A nanobody and its variants against an HTH cro/C1-type domain-containing protein

We begin with a nanobody of 124 residues that sits across the helices and neighbouring loops of its target, an HTH cro/C1-type domain-containing protein.

The target sequence is: MVRVPLTAEELERGQRLGELLRSARGDMSMVTVAFDAGISVETLRKIETGRIATPAFFTIAAVARVLDLSLDDVAAVVTFGPVSTS

The starting nanobody is: EVQLVESGGGLVQPGGSLRLSCAASGFSVPFIKPSWVRQAPGKGLEWIGRIGILGEIIYNPSLESLVTISRDNSKNTLYLQMNSLRAEDTATYYCARASNRATDPGNIDDLVVWGQGTTVTVSS

Predicted starting complex, target first:
Amino acid sequence: MVRVPLTAEELERGQRLGELLRSARGDMSMVTVAFDAGISVETLRKIETGRIATPAFFTIAAVARVLDLSLDDVAAVVTFGPVSTS
Amino acid sequence: EVQLVESGGGLVQPGGSLRLSCAASGFSVPFIKPSWVRQAPGKGLEWIGRIGILGEIIYNPSLESLVTISRDNSKNTLYLQMNSLRAEDTATYYCARASNRATDPGNIDDLVVWGQGTTVTVSS
């Protein structure tokens, strides 16, 4: 079985997820958020910058819980992305 | 590090139009749900409306015919277009983002990051 590269769409979804989580974190400490989510700071950084484009669902759910972020908002971003209205 | 900065206020005559801008830094406008709020001199805060992640807009029903909210994701900027302005629209206009857990779009108490405001004066 050959592992295939991520598509452009999959990479874009990872970037949107990372931007959402970074925006939701705001001025909260990355160290504190990672600790409370049960992951390393380096893992959180990679997710936020899109270097981990397909994080495990349980990782996303843990980070979202710490940030009080709705999983419905996460699903909207990864499925549809934000839309410009101007 | 995170900021919202309003601009575009000024003096305008009754019946005129004005577009306010809210530039964000430290987070991406399309990934938050920012609101416009205003405060007339000597009055309380009045919520104008909010735009959601998918571009859905919820307005204060009493202002819906007077205003249009939009955003430009490439400029990380939120806009408030106001038309047919009246003296009672004289106010300081703010943009603000809610806490992530906020569920009621009109609940001003849930707004946790505020800009400094831009003043609009509607006068002859």
């Amino acid at each position: 079985m050959v592992r295939v590269p991520l598509t452009a769409e999959e990479l874009e979804r990872g970037q949107r997820l990372g931007e959402l989580l970074r925006s939701a974190r705001g001025d909260m400490s990355m160290v504190t958020v990672a600790f409370d989510a049960g992951i390393s700071v380096e893992t959180l950084r990679k997710i936020e910058t899109g270097r981990i484009a397909t994080p495990a669902f349980f990782t996303i759910a843990a980070v979202a819980r710490v940030l009080d972020l709705s999983l419905d908002d996460v699903a909207a971003v990864v499925t549809f992305g934000p839309v410009s209205t101007s | 590090e995170v900021q919202l900065v309003e601009s575009g206020g000024g003096l305008v005559q009754p019946g005129g139009s004005l577009r306010l801008s809210c530039a964000a830094s430290g987070f991406s406008v399309p990934f938050i749900k920012p609101s416009w709020v205003r405060q007339a001199p000597g009055k309380g805060l009045e919520w104008i409306g909010r735009i959601g992640i998918l571009g859905e807009i919820i307005y204060n029903p009493s202002l819906e015919s007077l205003v249009t909210i939009s955003r430009d994701n490439s400029k990380n900027t939120l806009y408030l277009q106001m038309n047919s302005l009246r003296a009672e629209d004289t106010a300081t206009y703010y943009c603000a983002r809610a806490s992530n857990r906020a569920t009621d779009p009109g609940n001003i108490d849930d707004l946790v990051v505020w800009g400094q405001g831009t003043t609009v004066t509607v006068s002859s």

Every structure and binding outcome here is computed rather than measured. Numbering is sequential along each chain, with no antibody scheme.

In CDR1, the binder's Phe31 rests against the target's Arg16, Glu19, Leu20, Val77 and Pro82, while its Lys33 forms a salt bridge with target Asp73. CDR2 covers target Asp73, Ala76 and Val77, and CDR3 hydrogen-bonds to the target backbone at Ser23, Ala24 and Leu67. The framework holds the target's tail.

Our first candidate changes glycine 26 to arginine and leucine 54 to valine, and against the start it is predicted to be worse. Binder Gly26 only grazes target Arg22, while binder Leu54 leans on target Ala76. The variant has no reliable pose, but the shorter valine may lose that reach. The start remains our working design.

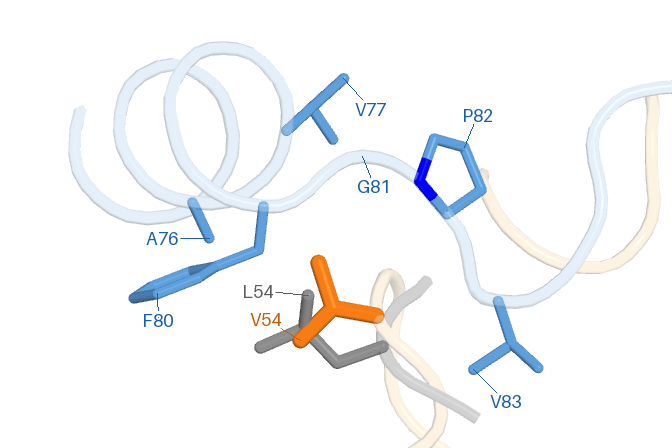
Leucine 54 to valine, with the old side chain gray, the new one orange, and target residues including Ala76 and Phe80 blue. In every panel, a dashed line is a polar contact in that particular model; the description keeps to bonds found in a majority of the models.

Changing phenylalanine 31 to arginine and arginine 97 to leucine probably impairs binding. The new contacts are uncertain, but chemistry suggests two costs: a charge arrives beside the target's nonpolar Leu20 and Val77, and a leucine side chain cannot replace the hydrogen bond to the backbone of target Ser23.

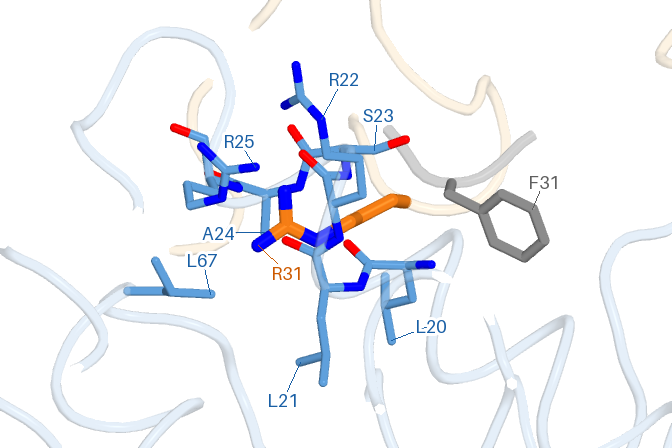
Phenylalanine 31 to arginine, overlaid on the earlier pose, with target Leu20, Ser23 and Ala24.

Taking phenylalanine 27 to leucine and proline 30 to leucine renders the binder less potent in the prediction. The original rings lie against target Ser23 and Pro82, respectively. The leucines cannot be placed with confidence, though losing proline's rigidity may loosen CDR1.

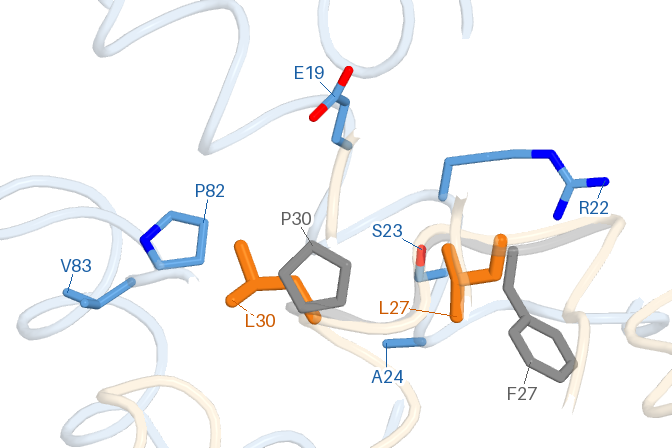
Proline 30 to leucine and phenylalanine 27 to leucine, overlaid on the earlier pose, with target Ser23 and Pro82.

Given phenylalanine 31 to tyrosine, isoleucine 53 to valine and asparagine 100 to phenylalanine, the candidate is expected to fall short of the working design. Its pose is unresolved. Valine may cover target Asp73 and Val77 less well, and phenylalanine lacks the amide that bonds to the backbone of target Ala24 and Leu67. We cannot separate the three effects.

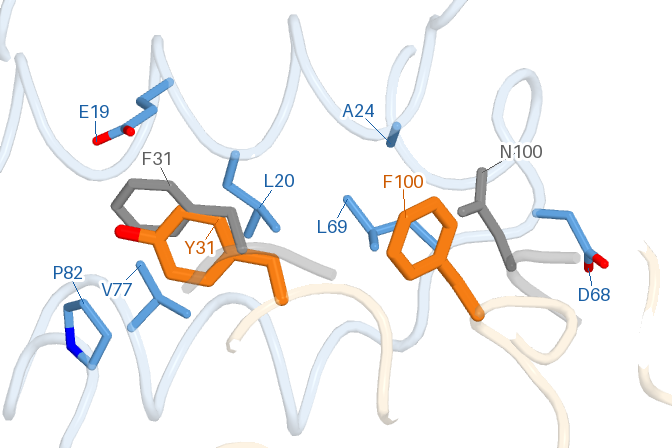
Phenylalanine 31 to tyrosine and asparagine 100 to phenylalanine, with target Glu19, Leu20, Ala24 and Asp68.

The change of lysine 33 to valine with asparagine 100 to histidine hurts predicted binding badly. No dependable pose emerges, but valine cannot keep the salt bridge to target Asp73, and histidine may not match asparagine's hydrogen-bonding geometry. Two polar anchors may be going at once.

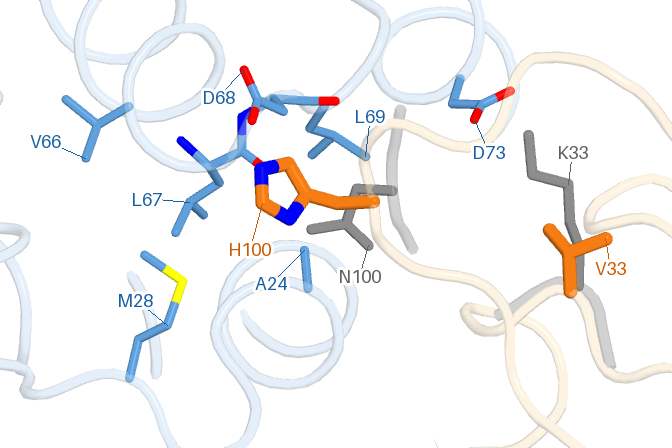
Asparagine 100 to histidine and lysine 33 to valine, overlaid on the earlier pose, with target Ala24, Leu67 and Asp73.

Next come isoleucine 53 to tryptophan and asparagine 100 to tyrosine, and against the working design the computed result is worse. Where the rings settle is unclear. They may be too bulky for isoleucine's place against target Asp73 and Val77, and asparagine's beside target Ala24 and Asp68.

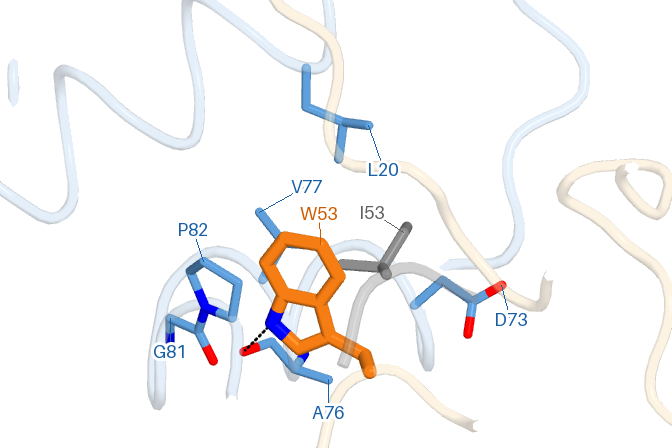
Isoleucine 53 to tryptophan, with target Asp73, Ala76 and Val77.

Switching glycine 55 to histidine and arginine 97 to histidine probably weakens binding. Binder Gly55 just brushes target Val83 and Thr85, so a ring might crowd them, and histidine may be too short for arginine's bond to target Ser23. Without a trustworthy pose, both remain guesses. We still carry the start forward.

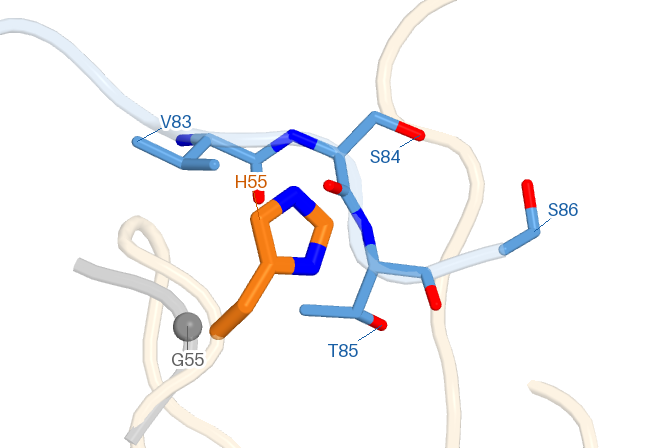
Glycine 55 to histidine, overlaid on the earlier pose, with target Val83 and Thr85.

Changing serine 28 to leucine and phenylalanine 31 to tyrosine makes the binder more potent, as modelled. Binder Leu28 keeps the backbone hydrogen bond to target Ser23 and adds packing against target Glu19. Binder Tyr31 hydrogen-bonds to that same glutamate and stays on target Leu20, Val77 and Pro82, though it leaves Arg16. Elsewhere, binder Val2 gains a backbone bond to target Asp27, and binder Ser70 leaves target Ser86.

Glutamate offers both a carbon stem to pack against and a carboxylate to accept a hydroxyl's hydrogen bond, which may explain the gain. Tyrosine's earlier setback may therefore reflect its companions. This becomes the working design.

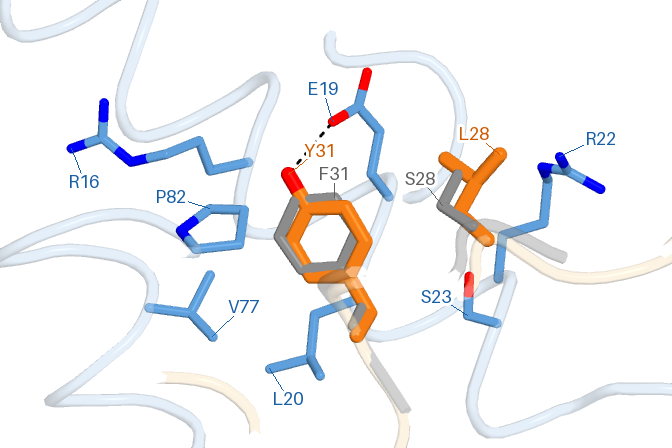
Phenylalanine 31 to tyrosine and serine 28 to leucine, with target Glu19, Leu20 and Ser23.

With proline 30 to arginine, asparagine 100 to tyrosine and arginine 101 to histidine, we expect the candidate to fall far short of the working design. There, binder Pro30 touches target Pro82, and binder Arg101 makes a salt bridge and a backbone bond with target Asp68. The new arrangement is uncertain, but mostly neutral histidine would be a poor salt-bridge partner, and the amide of binder Asn100 is gone again.

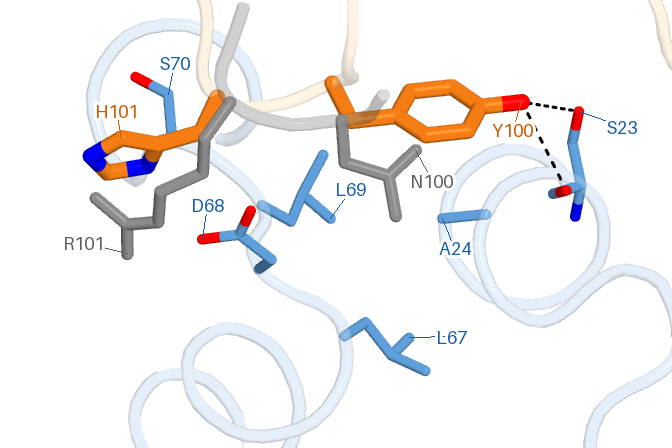
Asparagine 100 to tyrosine and arginine 101 to histidine, with target Ala24, Leu67 and Asp68.

The replacements isoleucine 51 to valine and isoleucine 53 to glutamate hurt computed binding severely. Binder Ile51 hardly reaches target Thr85, whereas binder Ile53 lies on target Asp73 and Val77. Repulsion between glutamate and that aspartate is plausible, though we have no firm pose to show it.

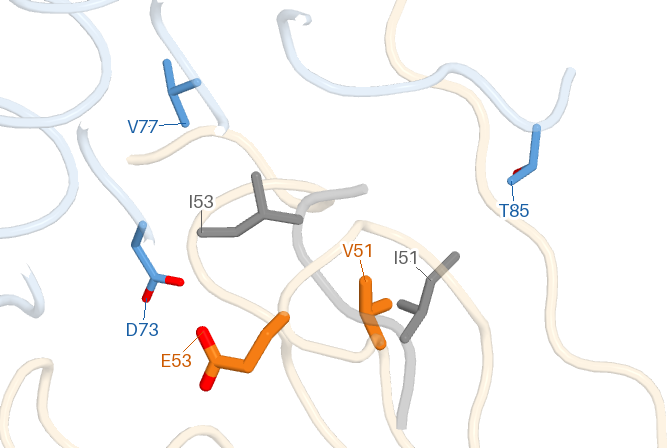
Isoleucine 53 to glutamate and isoleucine 51 to valine, overlaid on the earlier pose, with target Asp73, Val77 and Thr85.

Now take isoleucine 32 to valine, isoleucine 58 to aspartate and valine 112 to histidine: against the working design, the prediction is better. Binder Ile32 only skims target Ser23, and otherwise none of these residues, old or new, steadily touches the target. Binder Tyr31 regains target Arg16, but the contacts do not explain how the replacements help. All three are carried forward.

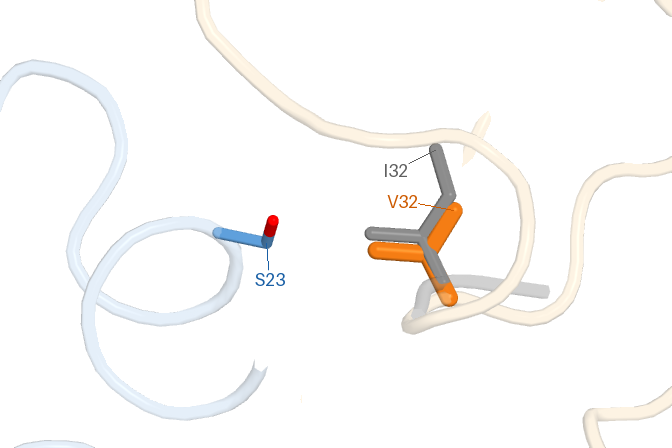
Isoleucine 32 to valine, with target Ser23.

Changing leucine 28 to isoleucine and leucine 54 to phenylalanine probably impairs binding greatly. Binder Ile28 keeps the same partners, target Glu19 and Ser23. Binder Phe54 retains target Ala76 and Phe80 and adds Gly81, while binder Tyr31 loses target Arg16. These shifts hardly explain so large a drop, though altered branching or bulk may strain the fit.

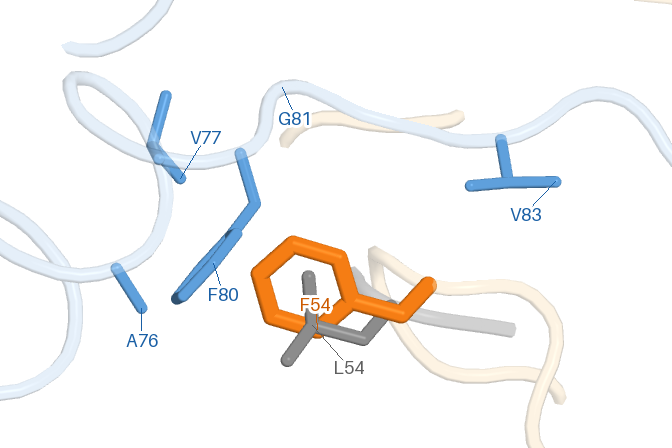
Leucine 54 to phenylalanine, with target Ala76, Phe80 and Gly81.

Together, valine 29 to isoleucine, alanine 102 to serine and asparagine 107 to serine leave predicted potency about the same. None has a lasting target contact before or after, which may be why they are tolerated, although binder Asn100 stops packing against target Asp68. We keep none of them.

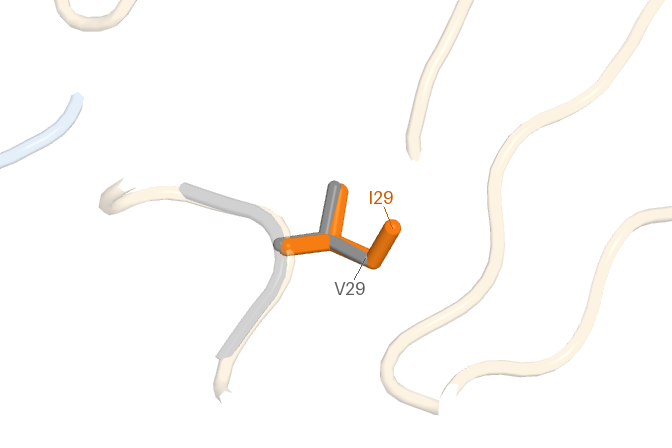
Valine 29 to isoleucine, with no target residue close enough to draw.

Given alanine 98 to glycine, alanine 102 to serine and histidine 112 to valine, the candidate is expected to roughly equal the working design. These positions also make no steady contact, and binder Asn100 trades packing on target Asp68 for Leu69. The result suggests that binder His112 is not essential. The working design stands.

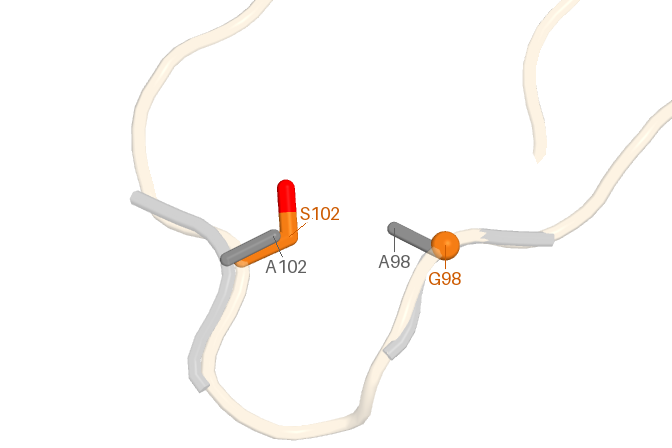
Alanine 98 to glycine and alanine 102 to serine, with no target residue near enough to show.

The change of leucine 28 to arginine with glycine 55 to alanine hurts modelled binding. Binder Arg28 keeps the backbone bond to target Ser23 but loses target Glu19, despite their opposite charges. Binder Ala55 now presses on target Val83, while binder Ile53 loses target Pro82 and Val83, and binder Ser70 loses target Thr85. The added methyl may displace the target's tail, but either replacement could be responsible.

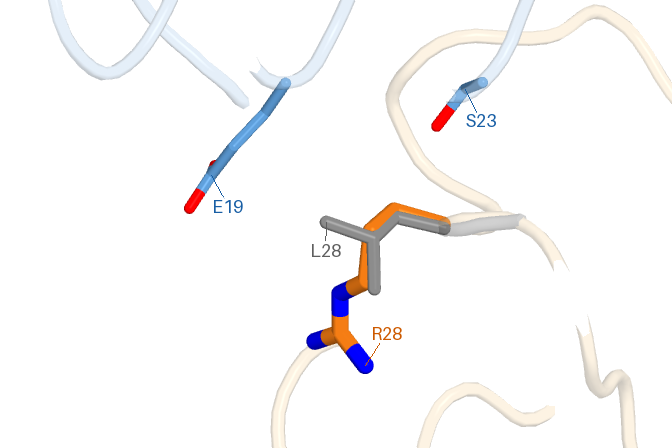
Leucine 28 to arginine, with target Glu19 and Ser23.

Taking valine 32 to isoleucine and proline 34 to methionine renders the binder more potent in the prediction. Unlike valine, the restored isoleucine rests on target Ser23. Binder position 34 has no steady contact either way. Binder Arg97 gains a bond to the backbone of target Ala24, and binder Asn100 reaches target Leu69, while CDR2 gives up contacts with target Phe80, Pro82 and Val83.

Position 32 has now changed in both directions in improved candidates, so removing the proline may matter more, perhaps by letting CDR1 resettle. No candidate isolates that effect. We keep both replacements.

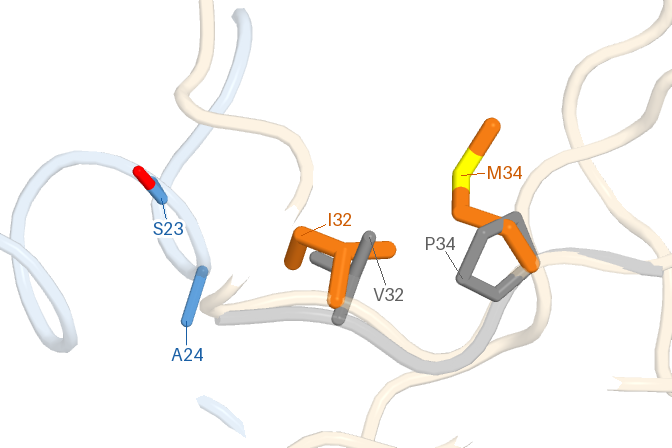
Valine 32 to isoleucine and proline 34 to methionine, with target Ser23 and Ala24.

This is the best design of the series, predicted to bind far better than the start, with a confidently modelled interface. It differs from the start by carrying Leu28, Tyr31, Met34, Asp58 and His112.

Its sequence is: EVQLVESGGGLVQPGGSLRLSCAASGFLVPYIKMSWVRQAPGKGLEWIGRIGILGEIDYNPSLESLVTISRDNSKNTLYLQMNSLRAEDTATYYCARASNRATDPGNIDDLHVWGQGTTVTVSS

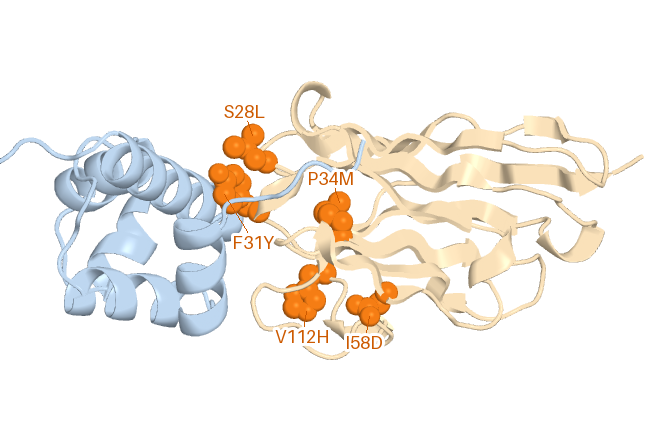
The whole final complex, with the target pale blue, the binder pale orange and side chains that differ from the start as orange spheres.

So what does this target want? The predictions favor a binder with leucine at 28 and tyrosine at 31 around target Glu19, the ring also covering the nonpolar patch of target Leu20, Val77 and Pro82. They favor positive charges, binder Lys33 and Arg101, opposite target Asp73 and Asp68, and medium-sized aliphatic side chains, binder Ile53 and Leu54, on target Val77 and Ala76. They also favor keeping the binder's hydrogen-bond donors Arg71, Arg97 and Asn100 facing the target backbone.

Because the replacements come in groups, the cautions are inferences. The predictions lean against rings at binder positions 54 and 100, an acid or a large ring at 53, arginine at 28 or 31, and giving up Pro30 or Gly55. They leave more freedom away from the interface, where some combinations are neutral and others appear to help indirectly.